# Editing a minibinder against an SCP domain-containing protein

The target is an SCP domain-containing protein from *Caenorhabditis*.

Target sequence: MMKLVLVGLLLVHSTYGIHKKQTIGRETCLEVINHVRANYAKEHGIANMNELGYDKKLEEKVENLLRNYDGCPQPSIISQNRFDTFLDMENGEKSDLIKFISGSGSSMMACVQSVCSKTGKPVFSIITDVNSTPAIKGSPGAKCPSNRIAGYKGLCAQKTGHKGYARKIGVFGGVGRVIEGWFD

Starting binder: MTLEELEELEKELIKELEELLKKIAESFSDKEGQEVFVRFIKRVFEIIKEELKELIKEAEKKEQ

Backbone model:
Amino acid sequence: MMKLVLVGLLLVHSTYGIHKKQTIGRETCLEVINHVRANYAKEHGIANMNELGYDKKLEEKVENLLRNYDGCPQPSIISQNRFDTFLDMENGEKSDLIKFISGSGSSMMACVQSVCSKTGKPVFSIITDVNSTPAIKGSPGAKCPSNRIAGYKGLCAQKTGHKGYARKIGVFGGVGRVIEGWFD
Amino acid sequence: MTLEELEELEKELIKELEELLKKIAESFSDKEGQEVFVRFIKRVFEIIKEELKELIKEAEKKEQ
């Protein structure tokens, strides 16, 4: 079924409306989403919440979707090819926000900040891979998948050799929570 | 979780939000982009905080 709508007819100038993101924006977006996922896992007793990694290649998928809406999408989750993309996330429904942040089995993400050409206002969108692994009740990090290890804030981190953001937040956090699985 | 543990988690959540907002204020040069991201973060933290308040209410009932 096609998700094309009349809005797509405005594609002629949409490429200029896609604003590239700063490198700092990527790291901060990743950190925020992983913090939110960690707090959600603590609150709901989720033992297998994965720490997300950043995959810059996923940004192009978001940009392509935004072009279908001329950079001005309605807030929505678009599911395609085993990826969920939350367009205009700031303005999304509460239930969609919860669904998006609580996907325990997801492993990678990207963030895109763009500009709606109609309003000149920024649009913030996030993509994650889809994994149907159900949440497992228990202490955060207690039941990580076998290819992962309990790490920062009880998220299931990728094992050595894979890039994660897994850096200290000692000054930021103020408490010794940074040391779970921490090692150098 | 006990009522005490839930109340401590709420304090941690508020503290973490404040620290993230400081990092964002120091890291972004694009003010409009910064403001969108700040509104997004505040909204997500508010959702988690609302869920915590419901859990706290339930824990208070149990302690009666």

Every structure and outcome here is a computational prediction, and none has been measured.

## 1. Binder positions 16, 36 and 52

Would I regret ordering E to D at position 16, V to W at 36 and L to W at 52? E16 hydrogen-bonds to target N39 and forms a salt bridge with target K153, while V36 and L52 rest on target P122 and E43, respectively.

Probably: predicted binding gets much worse. The binder has no reliable placement, so contacts cannot explain why, though two bulky tryptophans may be hard to fit.

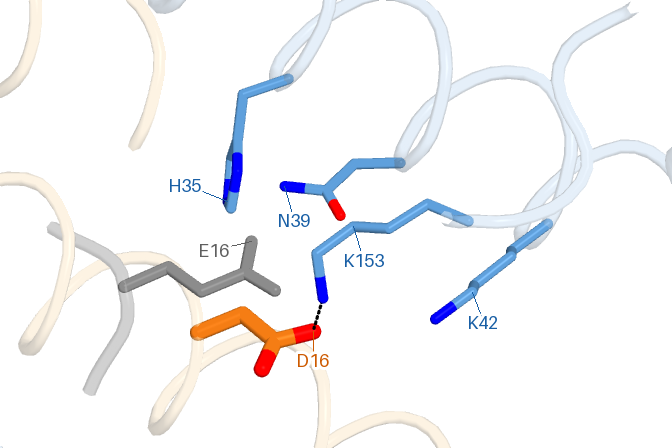
E to D at position 16, with the old side chain gray, the new one orange and target H35, N39, K42 and K153 blue. Only one of the repeated predictions is pictured each time, with dashes for its possible hydrogen bonds; a bond that most other predictions lack is treated as absent in the text.

## 2. Binder position 19

Does E to F at position 19 outperform the running best, still the starting design? E19 has no consistent contact with the target.

Yes, predicted binding is far better, and this becomes the running best. F19 lies against target H35, and binder L9 and V44 gain contacts with target E43 and I101, respectively. An aromatic ring probably offers the histidine a broad surface that glutamate cannot.

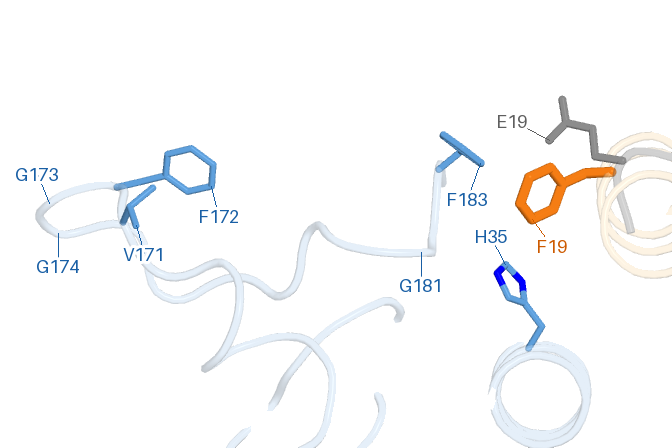
E to F at position 19, with target H35, F172 and F183.

## 3. Binder positions 20, 28 and 39

Do L to P at position 20, F to L at 28 and R to L at 39 raise binding? L20 touches target V32 and H35, F28 touches target I24, and R39 pairs with target E90.

They don't; they sharply lower predicted binding, leaving no trustworthy pose. Proline tends to break helices, making it a suspect in the binder's first helix, but its effect is not isolated.

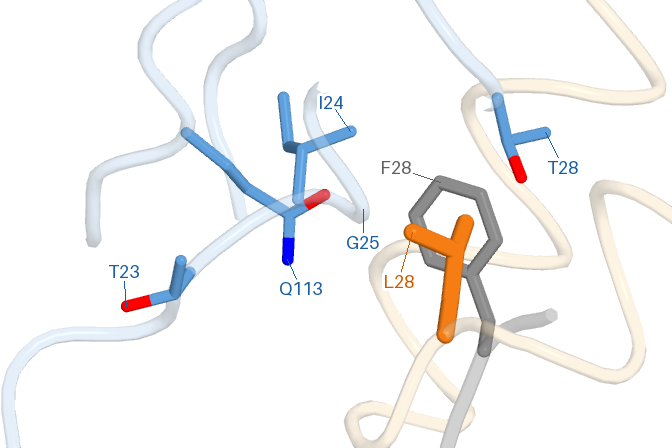
F to L at position 28, overlaid on the earlier design's pose, with target I24, T28 and Q113.

## 4. Binder positions 30 and 39

In the model, do D to T at position 30 and R to K at 39 tighten or loosen the complex? D30, in the binder's loop, hydrogen-bonds to target Q113, and R39 forms a salt bridge with target E90.

They loosen the modelled complex greatly. K39 keeps the salt bridge, but T30 has no steady partner and binder E32 leaves target P122. These modest changes do not readily explain so large a drop.

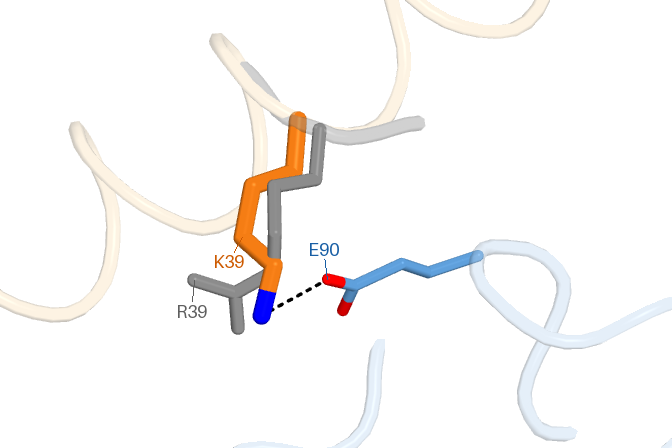
R to K at position 39, with target E90.

## 5. Binder positions 39, 40 and 43

Would I regret R to K at position 39, F to I at 40 and R to F at 43? R39 pairs with target E90, and R43 hydrogen-bonds to the target backbone at E90 and G92. F40 nestles among target I33, M89, E90, L97, F124 and I126.

Probably, since predicted binding falls steeply. No dependable pose emerges, but isoleucine may be too small for the largely hydrophobic patch that F40 covers.

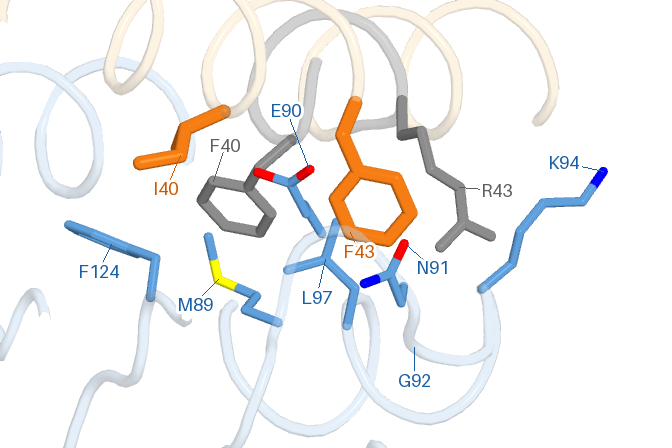
R to F at position 43 and F to I at 40, with target M89, E90, L97 and F124.

## 6. Binder positions 20 and 37

Does a design with L to Y at position 20 and F to I at 37 beat the running best? L20 sits on target V32 and H35, and F37 on target C29, V32 and F124.

No, its predicted binding is far weaker. Y20 adds target E31, but I37 only grazes target G25 and T28, and binder F19 loses target H35. Tyrosine may displace neighbouring contacts, while isoleucine seems to lack the ring's reach.

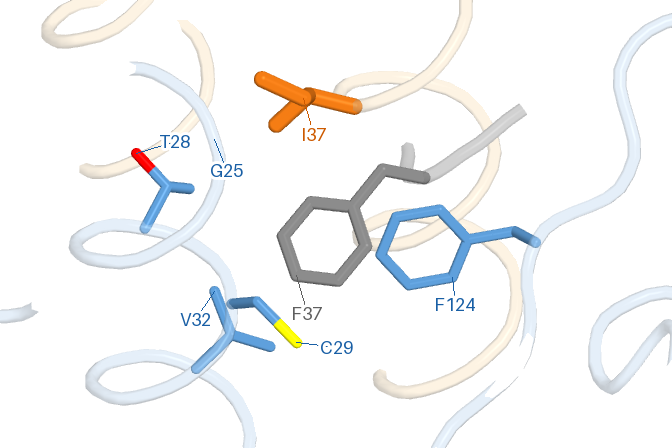
F to I at position 37, with target G25, T28, C29, V32 and F124.

## 7. Binder positions 19, 36 and 55

Does binding rise with F to K at position 19, V to T at 36 and L to K at 55? F19 touches target H35, V36 touches target E90 and P122, and L55 touches target E43.

It doesn't; predicted binding drops a long way. K55 adds a hydrogen bond to the backbone of target E43, but T36 keeps only target P122 and K19 finds no lasting contact. Given design 2, losing the ring at 19 is a likely contributor.

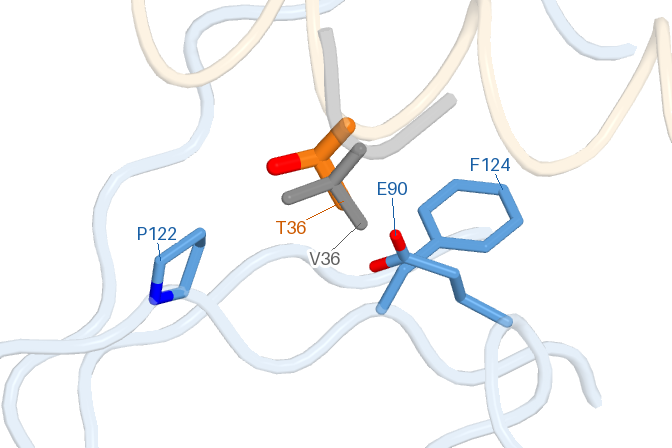
V to T at position 36, with target E90, P122 and F124.

## 8. Binder positions 20 and 45

Do L to D at position 20 and F to Y at 45 tighten or loosen the modelled complex? L20 lies against target V32 and H35, and F45 against target V36.

They tighten it greatly in the model, and both edits join F19 in the running best. Each keeps its old contacts and adds a hydrogen bond, D20 to target H35 and Y45 to target N39. Supplying partners for these polar side chains plausibly helps, though the credit cannot be divided.

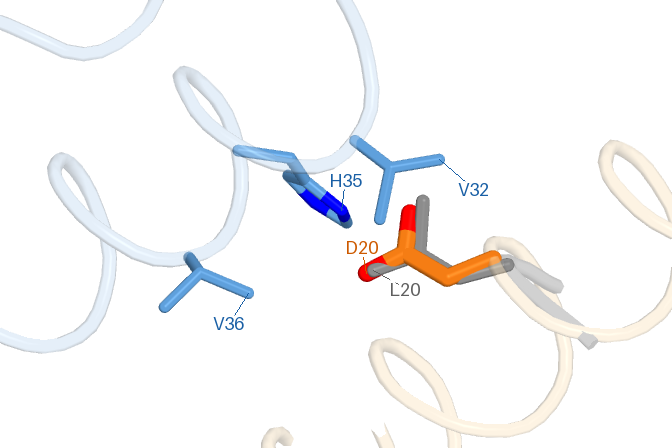
L to D at position 20, with target V32, H35 and V36.

## 9. Binder position 36

Is V to T at position 36, on its own, something I'd regret ordering? V36 rests on target E90 and P122.

Not really; predicted binding is about the same, and the running best stands. T36 keeps both contacts, probably because threonine has nearly the shape of valine.

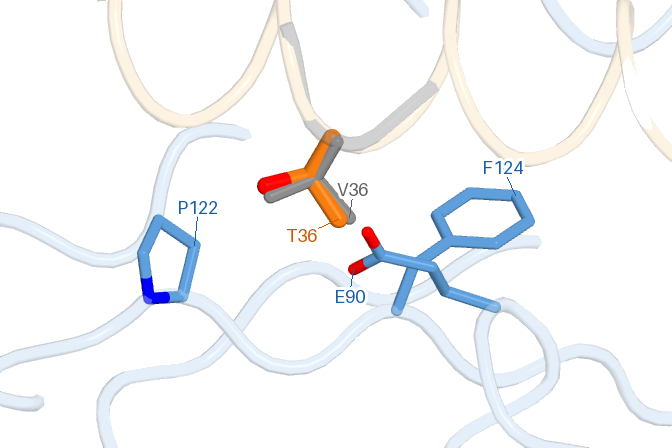
V to T at position 36, with target E90, P122 and F124.

## 10. Binder position 23

Does K to F at position 23 outperform the running best? K23 lies along target E31 and forms a salt bridge with it.

No, they are predicted to bind alike, so K23 stays. F23 touches target T28, E31, V32 and F172, and this wider packing may just offset the lost charge pair.

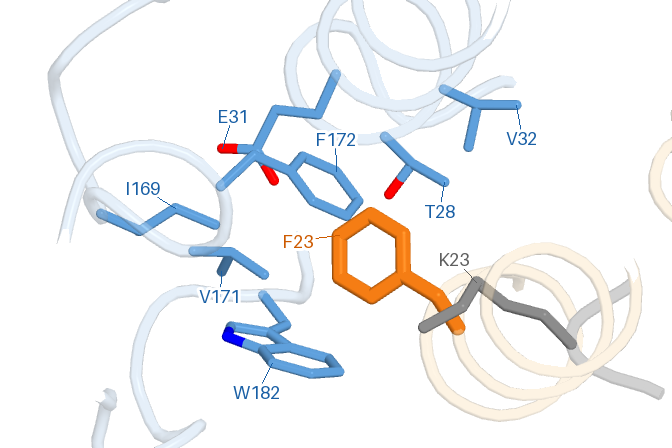
K to F at position 23, with target T28, E31, V32 and F172.

## 11. Binder positions 20 and 28

Do D to L at position 20 and F to L at 28 raise binding? D20 touches target V32 and hydrogen-bonds to target H35, while F28 meets target I24 and T28.

They don't; they lower predicted binding. L20 keeps the packing without the hydrogen bond, L28 has no steady contact, and binder E16 loses its bond to target N39. A weakened polar network may be responsible, though the loop edit could contribute.

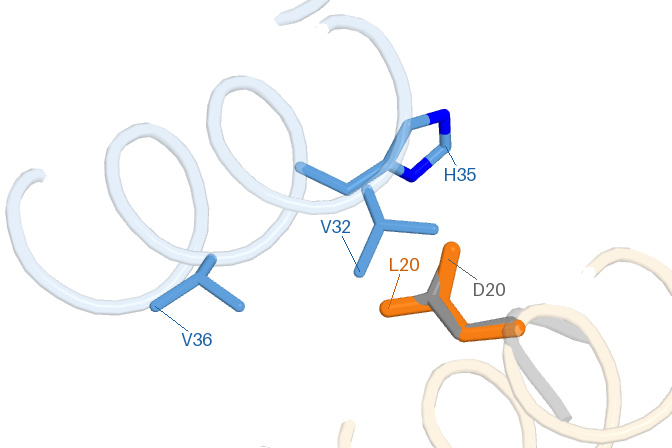
D to L at position 20, with target V32, H35 and V36.

## 12. Binder positions 20, 24 and 50

Is the modelled complex tighter or looser with D to H at position 20, I to L at 24 and E to W at 50? D20 hydrogen-bonds to target H35, binder I24 touches target V32, and E50 pairs with target K94.

It is predicted to be much looser. H20 still bonds to target H35, but L24 shifts to target T28, W50 meets target K94 without a salt bridge, and binder Y45 loses its bond to target N39. The helices may sit less favorably, with no single edit clearly at fault.

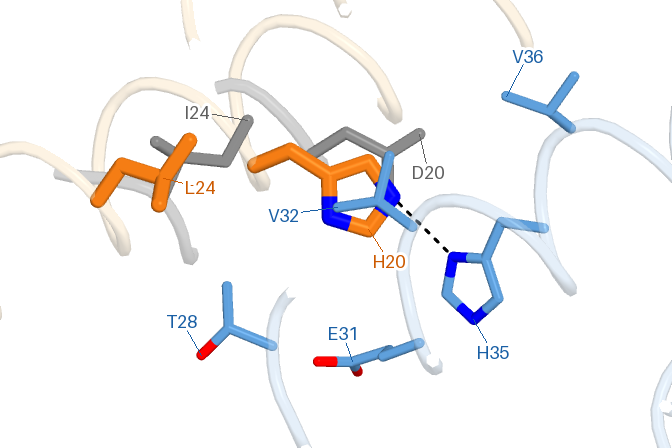
D to H at position 20 and I to L at 24, with target T28, E31, V32 and H35.

## 13. Binder position 43

Would I regret ordering R to L at position 43? R43 hydrogen-bonds to the backbone of target E90 and G92 and leans on target L97.

Not really; predicted binding hardly moves, and the running best keeps R43. L43 retains only the contact with target L97, suggesting that those hydrogen bonds bring little net benefit.

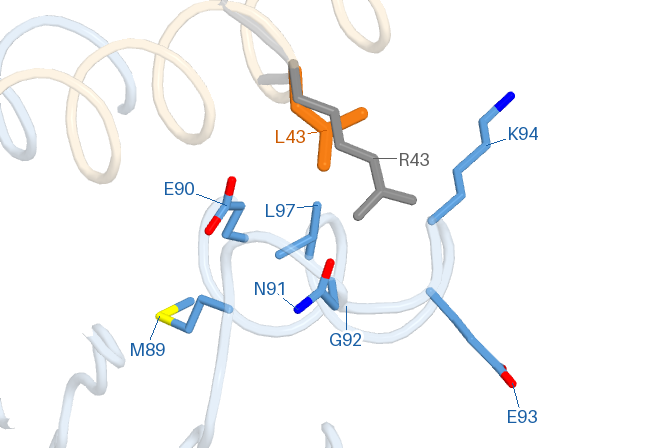
R to L at position 43, with target E90, G92 and L97.

## 14. Binder positions 16, 44 and 51

Does a design with E to D at position 16, V to L at 44 and E to F at 51 outperform the running best? E16 engages target H35, N39 and K153, and V44 touches target V36 and I101. E51 hydrogen-bonds to target H44 but sits near the like charge of target E43.

Yes, predicted binding improves, and all three edits enter the running best. D16 keeps its bonds to target N39 and K153, L44 additionally reaches target L97, and F51 lies against target E43 and H44. Fuller packing and less repulsion probably outweigh the lost hydrogen bonds, including the one from binder Y45 to target N39.

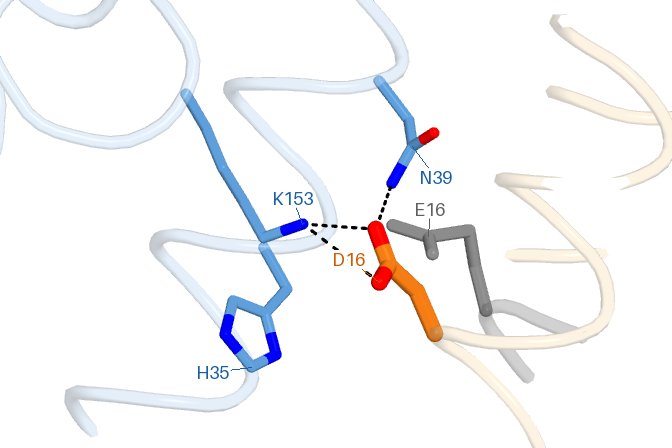
E to D at position 16, with target H35, N39 and K153.

## 15. Binder positions 28 and 50

Do F to W at position 28 and E to D at 50 raise binding? F28 touches target I24, and E50 forms a salt bridge with target K94.

They don't; predicted binding is flat, and neither is kept. W28 adds packing on target T28 and a hydrogen bond to target Q113, while the shorter D50 loses its partner. The effects may cancel, or both may be small.

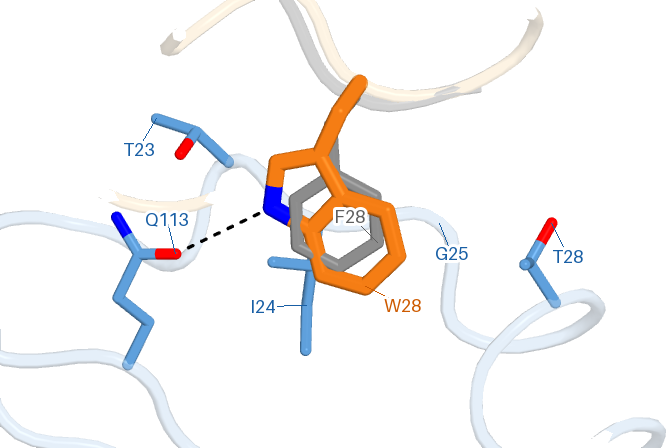
F to W at position 28, with target I24, T28 and Q113.

## 16. Binder positions 9, 13 and 28

In the model, do L to F at position 9, L to V at 13 and F to L at 28 tighten or loosen the complex? L9 touches target K42 and E43, L13 target N39, and F28 target I24.

Neither; predicted binding is essentially unchanged, and the running best stays. F9 adds target N39, V13 keeps it, and L28 only brushes target T23. Binder D30 also loses its bond to target Q113, so these loop contacts may be dispensable.

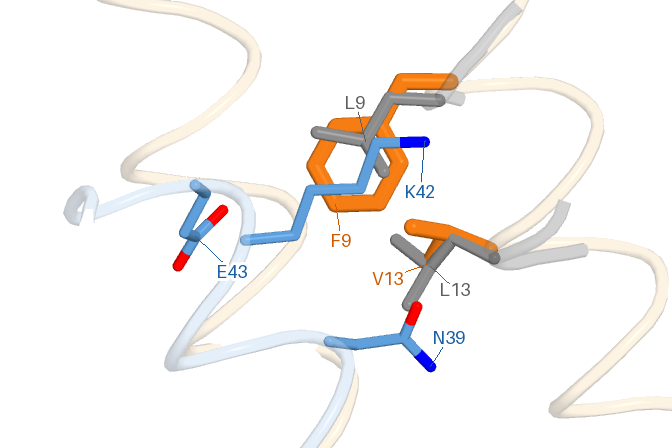
L to F at position 9 and L to V at 13, with target N39, K42 and E43.

## What this target wants from a binder

Design 14 is the best overall and is predicted to bind far better than the start. It carries E to D at position 16, E to F at 19, L to D at 20, V to L at 44, F to Y at 45 and E to F at 51.

Final binder: MTLEELEELEKELIKDLEFDLKKIAESFSDKEGQEVFVRFIKRLYEIIKEFLKELIKEAEKKEQ

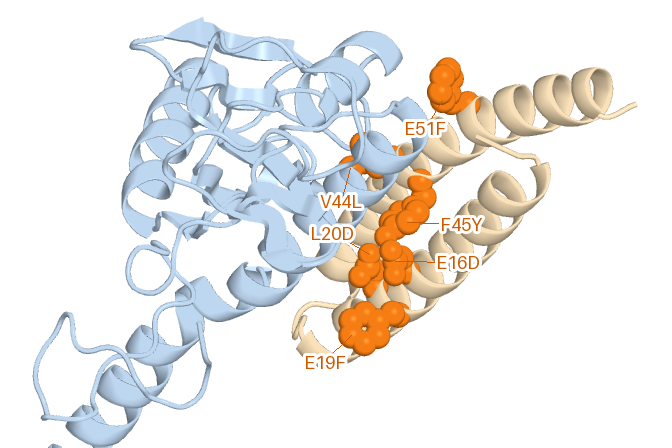
The final complex, with the target pale blue, the binder pale orange and side chains that differ from the start as orange spheres.

On the binder's first helix, the predictions favor an aromatic ring at 19 against target H35, the only gain traced to a single edit. They also favor designs with aspartates at 16 and 20, serving target N39, K153 and H35, although both arrive with other edits.

On the second helix, the favored design has phenylalanines at 37 and 40 against the hydrophobic surface around target F124, leucine at 44 reaching target L97 and I101, and tyrosine at 45 on target V36. An uncharged ring at 51 appears to suit the acidic target E43.

The predictions tolerate phenylalanine at binder position 23, threonine at 36 and leucine at 43. They argue against a charged residue at 19, proline or bulky rings at 20, and shrinking 37 or 40, and they disfavor pairing threonine at 30 with lysine at 39. Most of these warnings come from combined edits, so the blame on any one position remains an inference.